Student: The site on this Pseudomonas PqqD family chaperone, a lasso peptide biosynthesis protein, mixes exposed strand backbone, hydrophobic side chains and acidic groups. How can a nanobody satisfy all three?

Target: MSEITLSTHLSRVPDLIATEMDGDLVMMSIEKGQYFGIGGIGSRVWTLLETPMSIADLARIILQEYEVDEVTCQADLLTFAQDLLDHGVVRAS

Starting nanobody: QVQLQESGGGLVQAGGSLRLSCAASGSDEIFDSMGWYRQAPGKQREFVAISKKFIKEYAGSVKGRFTISRDNAKNTVYLQMNSLEPEDTAVYYCNVNLKGTEYWGQGTQVTVSA

Predicted complex (target, then binder):
Amino acid sequence: MSEITLSTHLSRVPDLIATEMDGDLVMMSIEKGQYFGIGGIGSRVWTLLETPMSIADLARIILQEYEVDEVTCQADLLTFAQDLLDHGVVRAS
Amino acid sequence: QVQLQESGGGLVQAGGSLRLSCAASGSDEIFDSMGWYRQAPGKQREFVAISKKFIKEYAGSVKGRFTISRDNAKNTVYLQMNSLEPEDTAVYYCNVNLKGTEYWGQGTQVTVSA
């Protein structure tokens, strides 16, 4: 799989089924046949992805809304984006 | 340097619940991931659940019955296992990752009787 960068755009795969459970957004991984949960800052990122966005733009918004270190935020978002791609719930462009 | 201690296993009737704990010692850092695998007799070790920084992942076979959580202040990960079935019988192993290094616990036996 190609390495993603801050300039990579993410968009949700359409028609995903998701349920909230104990504050986490829970979904079925199409690719892995697993359930997974998204919480905390990850939930905010998922909401922002209602519109396709670059990882850089996601980071910019998160840095405005949360008190987090910029380098750490960018690294964590890259890791999170890769996880979402691996579960088949987003597409990269 | 990192050492893992699992606890909470045991014998339980089908439909019952258990809570596994795994305490990590030897580091004050927040782990990149902490999770659980299991191995039934005669089978390969299989993934159960993992807690990462923004995401928790579960095997399809534990669908809605197991919940992973962790307490970063104690470097401890928990697995709440509900609606247990005989097929859940296995040795459950804690697995953690810190900066690319993987550590495994010694395992705790879970036995679910019909």
């Amino acid at each position: 799989m190609s390495e993603i960068t801050l300039s990579t755009h993410l968009s949700r795969v359409p028609d995903l089924i998701a349920t909230e459970m104990d504050g986490d957004l829970v979904m079925m991984s199409i690719e892995k046949g697993q359930y997974f949960g998204i919480g905390g800052i990850g939930s905010r990122v998922w909401t922002l992805l209602e519109t396709p966005m670059s990882i850089a733009d996601l980071a910019r918004i998160i840095l405005q809304e949360y008190e987090v270190d910029e380098v750490t935020c960018q690294a964590d978002l890259l890791t999170f984006a890769q996880d979402l791609l691996d579960h088949g719930v987003v597409r990269a462009s | 340097q990192v050492q893992l201690q699992e606890s909470g296993g045991g014998l339980v009737q089908a439909g019952g619940s258990l809570r596994l704990s795994c305490a990590a010692s030897g580091s004050d850092e927040i782990f990149d991931s902490m999770g659980w695998y299991r191995q039934a007799p005669g089978k390969q070790r299989e993934f159960v659940a993992i807690s990462k920084k923004f995401i928790k992942e579960y095997a399809g076979s534990v669908k809605g019955r197991f919940t992973i959580s962790r307490d970063n202040a104690k470097n401890t990960v928990y697995l709440q296992m509900n609606s247990l079935e005989p097929e859940d019988t296995a040795v459950y192993y804690c697995n953690v990752n810190l900066k690319g290094t993987e550590y495994w616990g010694q395992g705790t036996q879970v036995t679910v009787s019909a």

Tutor: Every structure and outcome here is a computed prediction, not a laboratory measurement. Numbering is sequential along each chain, with no antibody scheme.

The nanobody's CDR2, where all the substitutions fall, pairs its backbone with target Y35, G37 and G39. Binder K52, K53 and K56 form salt bridges with target D83, D76 and D24, respectively, while binder F54 rests against target I41, G42, D76 and F80. Each variant is compared with the template, the best design so far.

Student: Does I55F make the association less stable?

Tutor: Yes, much less stable in the prediction. I55 lies against target F36 and D83, whereas the variant has no reliable placement. A phenyl ring may be too bulky there.

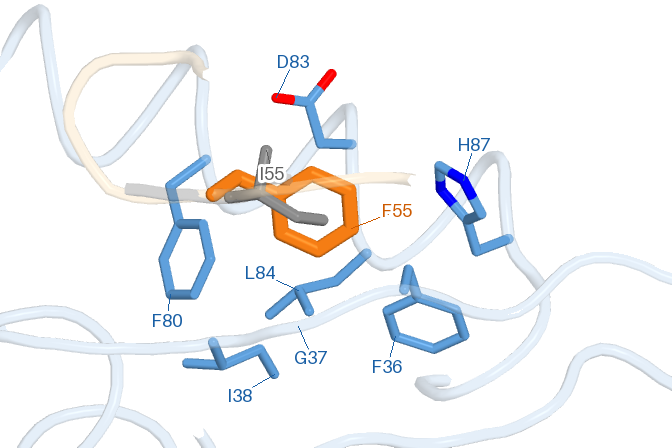
I55F near target F36 and D83, with the old side chain gray, the new one orange and target residues blue. These views use one predicted model apiece and draw its polar contacts as dashes; some don't hold up in repeat predictions, and the text doesn't count them.

Student: Is K52H+Y58W+A59Y a favourable change?

Tutor: No, it is predicted to be unfavourable, and its position on the target is uncertain. Histidine, mostly uncharged, would poorly replace K52's salt bridge to target D83, but the enlarged side chains at 58 and 59 could also matter.

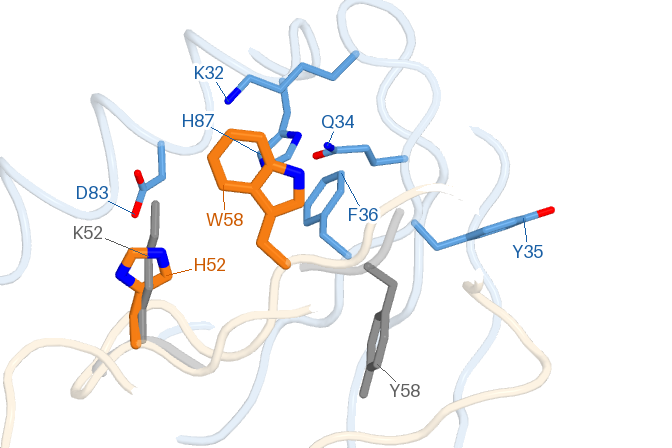
K52H and Y58W, overlaid on the template's pose, near target Y35 and D83.

Student: Does K52L+F54Q+K56Y improve or worsen binding?

Tutor: It greatly worsens predicted binding, leaving no trustworthy arrangement. The lysines that paired with target D83 and D24 disappear along with the ring against target F80, so blame cannot be divided.

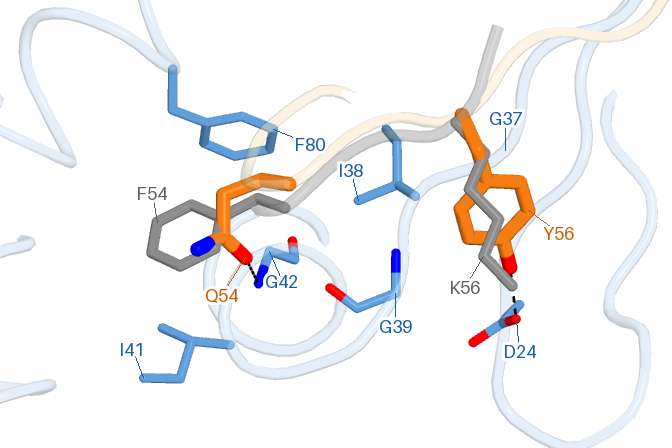
F54Q and K56Y near target D24, I41 and F80.

Student: Is binding preserved, improved or reduced after F54W+E57L?

Tutor: Preserved, in the model, so the template stays. W54 keeps phenylalanine's contacts and also reaches target L77. L57 still touches target F36 and H87, shedding a possible repulsion from target D83 but also the hydrogen bond to H87. Gains and losses may cancel.

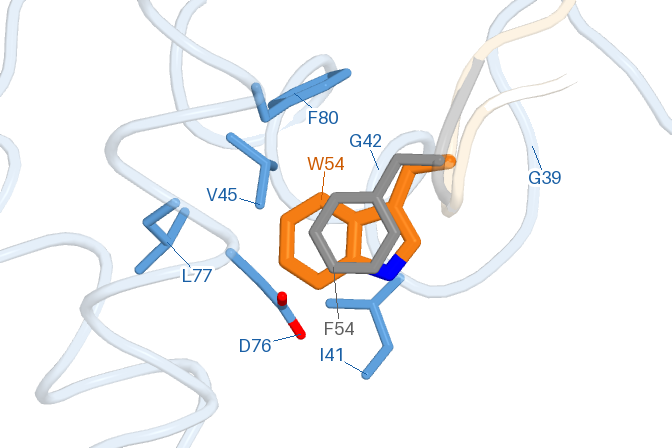
F54W among target I41, G42, L77 and F80.

Student: Does K52N+I55L destabilize the complex?

Tutor: Yes, predicted stability falls sharply, with no dependable pose. Asparagine cannot form the salt bridge to target D83, and leucine branches differently from the isoleucine beside target F36. Either could contribute.

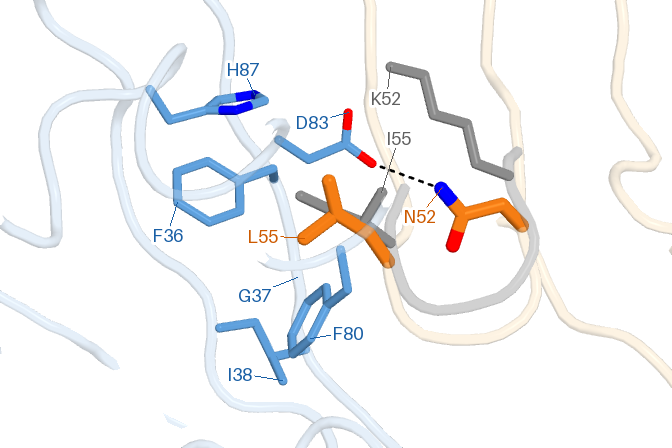
K52N and I55L near target F36 and D83.

Student: Is F54W+Y58I favourable?

Tutor: Yes, the prediction is favourable, and this becomes the template. W54 again reaches target L77, while I58 keeps the backbone hydrogen bond to target Y35 and adds packing against it. Extra nonpolar contact plausibly outweighs the loss of K56's salt bridge to target D24, though neither substitution is tested alone.

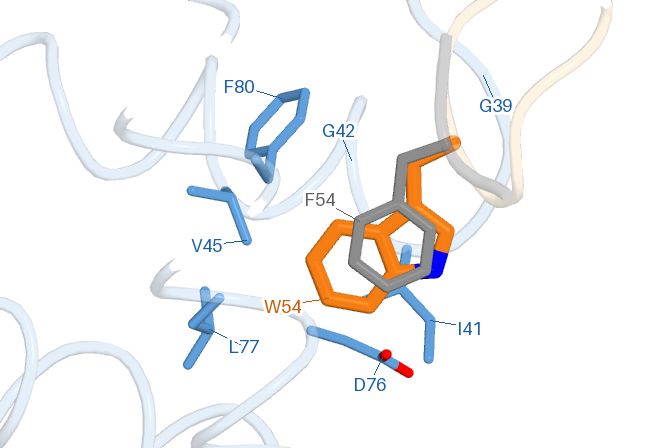
F54W with target I41, L77 and F80.

Student: Does K56S+E57D help or hurt?

Tutor: It hurts computed binding. S56 retains the backbone bond to target G37. The shorter D57 keeps the hydrogen bond to target H87 and sits clear of target D83, but stops packing against F36 and H87. Binder K52 also ends up near the like-charged target K32.

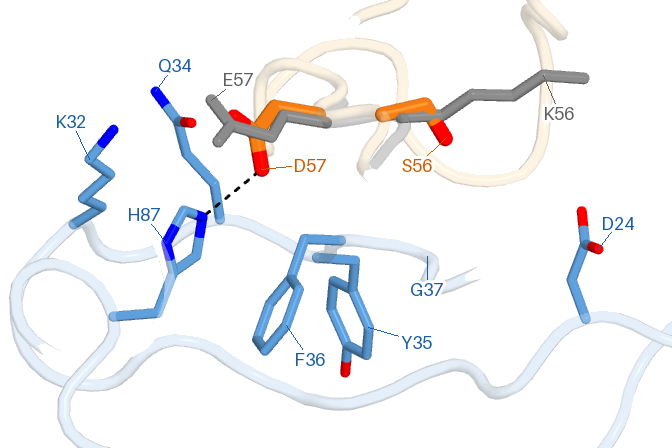
K56S and E57D near target F36, G37 and H87.

Student: How does binding fare with W54Q+K56H?

Tutor: It is heavily reduced in the prediction, and no clear pose emerges. Glutamine would poorly replace the indole against target I41, L77 and F80. Both variants with Q54 fare badly, although both also alter position 56.

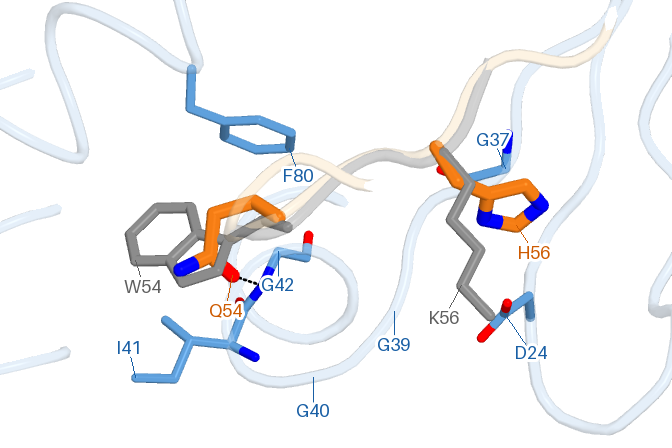
W54Q and K56H near target G37, I41 and F80.

Student: Does K52R+I55T+E57D loosen the association?

Tutor: No, the modelled association becomes more stable, and all three carry forward. R52 maintains the packing and salt bridge with target D83. T55, branched like isoleucine, still touches target F36 and F80, and its hydroxyl can explain a new hydrogen bond to D83. D57 keeps glutamate's contacts this time, and K56 regains target D24. The threonine is an appealing explanation, but it is not isolated.

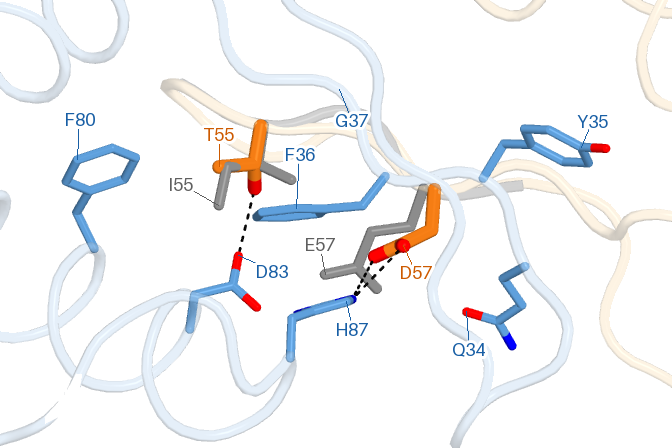
I55T and E57D near target F36, F80, D83 and H87.

Student: Is R52N+T55R a change for the better?

Tutor: No, it is predicted to be strongly unfavourable, without a credible placement. Both the salt bridge from 52 and threonine's hydrogen bond to target D83 are given up. Arginine at 55 restores the charge, but may not fit beside target F36 and F80.

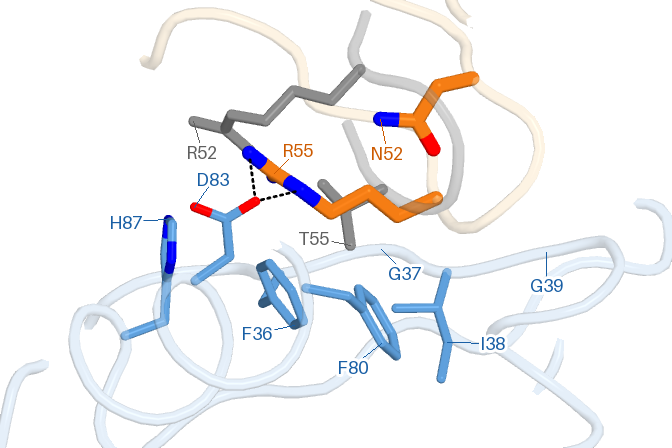
R52N and T55R near target F36, F80 and D83.

Student: Does A59L improve or worsen binding?

Tutor: It improves predicted binding and joins the template. The contacts do not explain why: both residues only graze target G33 and Q34, and K56's salt bridge to target D24 is lost.

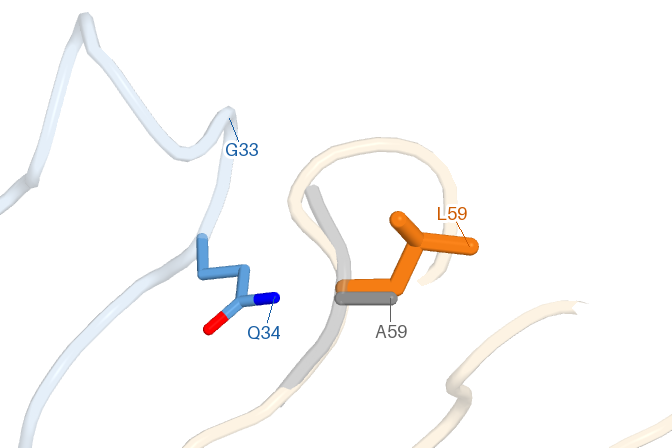
A59L beside target G33 and Q34.

Student: Is binding kept, raised or lowered by K56N+D57N?

Tutor: Raised, by the prediction, making this the template. N56 keeps the backbone bond to target G37 and now packs against it. N57 gives up packing on target H87 but keeps that hydrogen bond and the contact with target F36, adding a hydrogen bond to target Q34. An amide can both donate and accept, which may suit those neighbours.

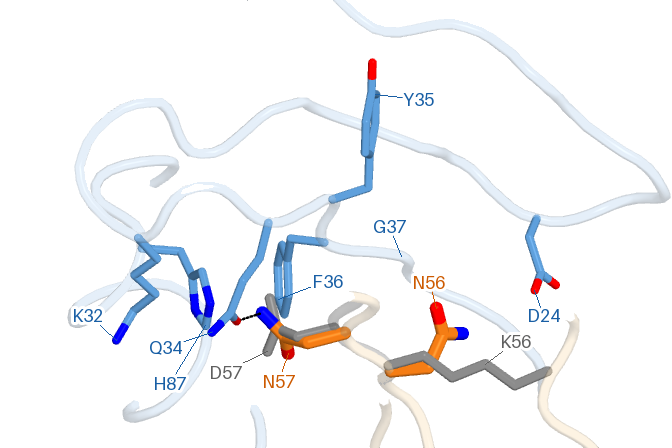
K56N and D57N near target Q34, G37 and H87.

Student: Does N57L make the complex less stable?

Tutor: Yes, far less stable as modelled. Leucine packs against target F36 and H87 but loses the hydrogen bonds to Q34 and H87, which suggests that they matter in this template. The earlier neutral variant with L57 replaced a glutamate, lacking the Q34 bond, and also introduced W54.

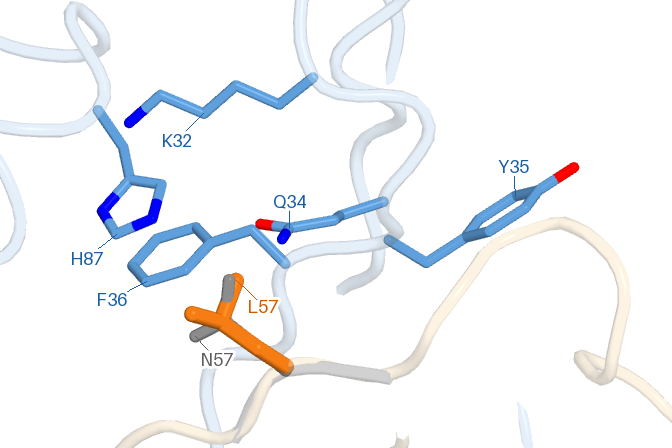
N57L near target Q34, F36 and H87.

Student: Is R52N+N57S favourable?

Tutor: No, the prediction is unfavourable. N52 offers target D83 a hydrogen bond in place of a salt bridge and packing, and S57 only brushes the former partners of N57. Binder D32 also comes near the like-charged target D76.

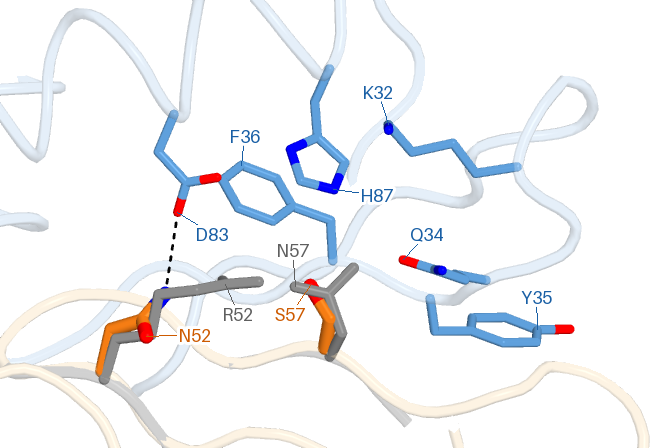
R52N and N57S near target Q34, D83 and H87.

Student: Does L59F strengthen or weaken binding?

Tutor: It weakens predicted binding severely. Phenylalanine, like leucine, makes only glancing contact with target G33 and Q34, so the contacts leave this unexplained.

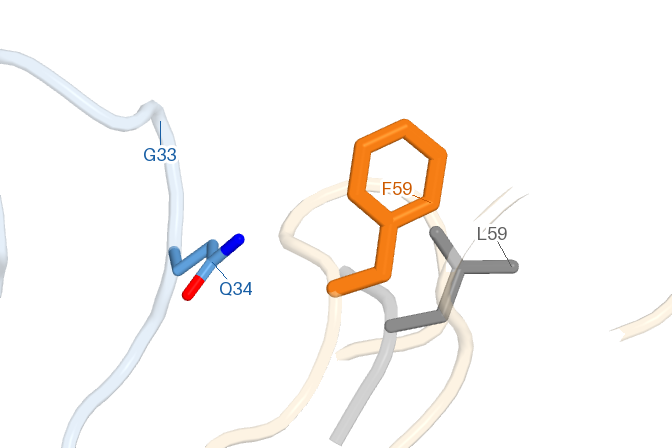
L59F beside target G33 and Q34.

Student: Is binding preserved, improved or reduced after R52K+K53R?

Tutor: Reduced, in the model. The salt bridges to target D83 and D76 survive, but the packing against both is lost. Side-chain shape seems to count as well as charge.

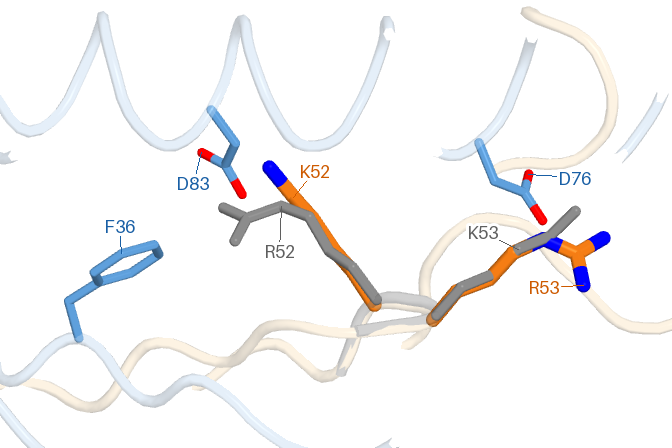
R52K and K53R with target F36, D76 and D83.

Student: Does N57S+L59I destabilize the association?

Tutor: Yes, computed stability drops. S57 hydrogen-bonds to target H87 but loses the bond to Q34 and the packing on F36, perhaps because it is too short. I59 remains peripheral, and binder R52 stops packing against target D83.

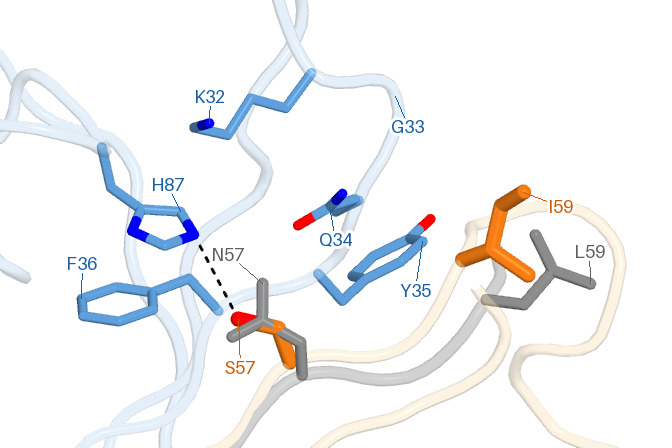
N57S and L59I near target Q34, F36 and H87.

Student: Is R52Y+L59V a favourable change?

Tutor: No, it is predicted to be very unfavourable, with no settled pose. Tyrosine cannot supply arginine's charge to target D83, though valine at the sensitive position 59 may contribute too.

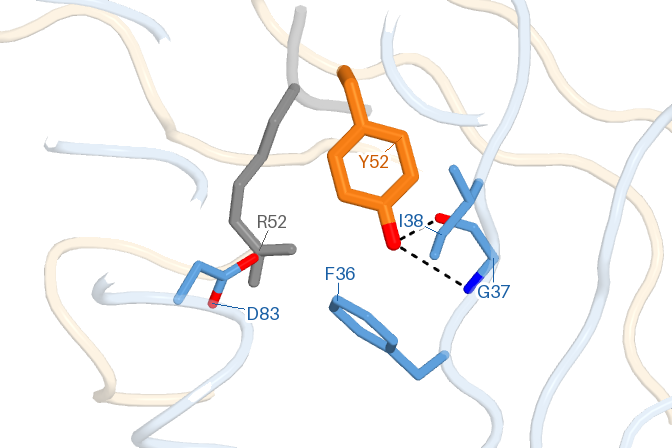
R52Y near target F36 and D83.

Student: Does R52N+T55E+N56S improve or worsen binding?

Tutor: It worsens predicted binding greatly, and the placement is unreliable. The positive partner of target D83 is removed while a carboxylate replaces the threonine beside it, which probably causes repulsion. Serine may also lose N56's packing on target G37.

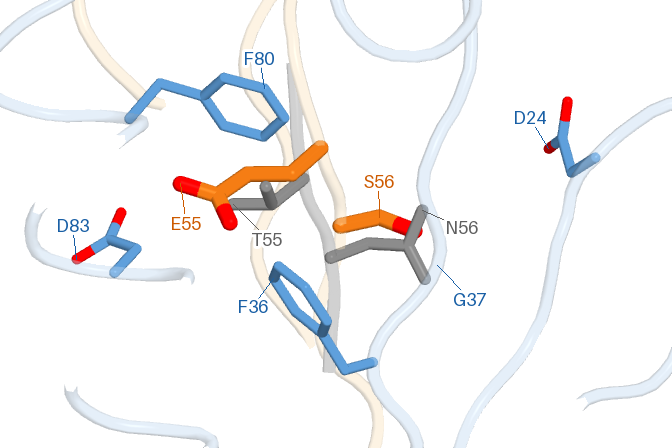
T55E and N56S near target G37, F80 and D83.

Student: Which design comes out best overall?

Tutor: The template carrying K52R+F54W+I55T+K56N+E57N+Y58I+A59L. Its predicted binding is far better than the starting nanobody's, and its interface is modelled with confidence.

Final nanobody: QVQLQESGGGLVQAGGSLRLSCAASGSDEIFDSMGWYRQAPGKQREFVAISRKWTNNILGSVKGRFTISRDNAKNTVYLQMNSLEPEDTAVYYCNVNLKGTEYWGQGTQVTVSA

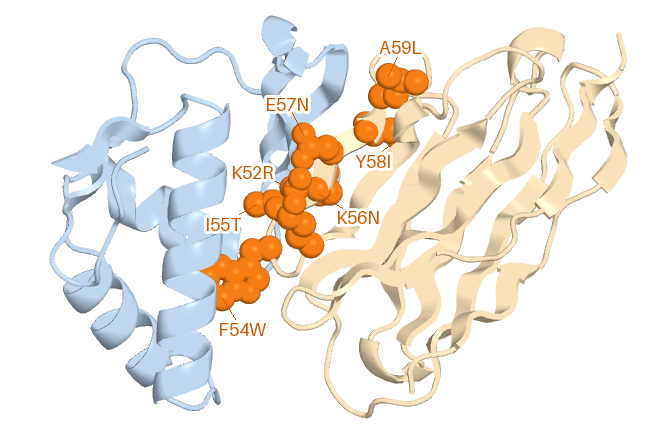
The final complex, with the target pale blue, the binder pale orange and side chains that differ from the start as orange spheres.

Student: What does this target want from a binder?

Tutor: The predictions favour backbone pairing from binder 54, 56, 58 and 60 to target G39, G37, Y35 and G33, supported by framework F47 against target Q34 and K63 against target M21 and Y35.

They favour positive side chains facing the helical aspartates: arginine at binder 52 for target D83, and lysine at 53 for target D76. Position 54 suits a large aromatic against target I41, L77 and F80, and 55 a compact, branched residue such as threonine, which can also bond to D83. Asparagine suits 56, where the salt bridge to target D24 appears dispensable, and 57, where it links target Q34 and H87. The best design has isoleucine at 58 and leucine at 59, the latter preferred for unclear reasons.

The predictions argue against losing the charge at 52, glutamine at 54, bulky or charged residues at 55, replacing N57 with leucine or serine, and phenylalanine at 59. Many of these preferences come from combined substitutions, so the firmest are the single changes at 55, 57 and 59.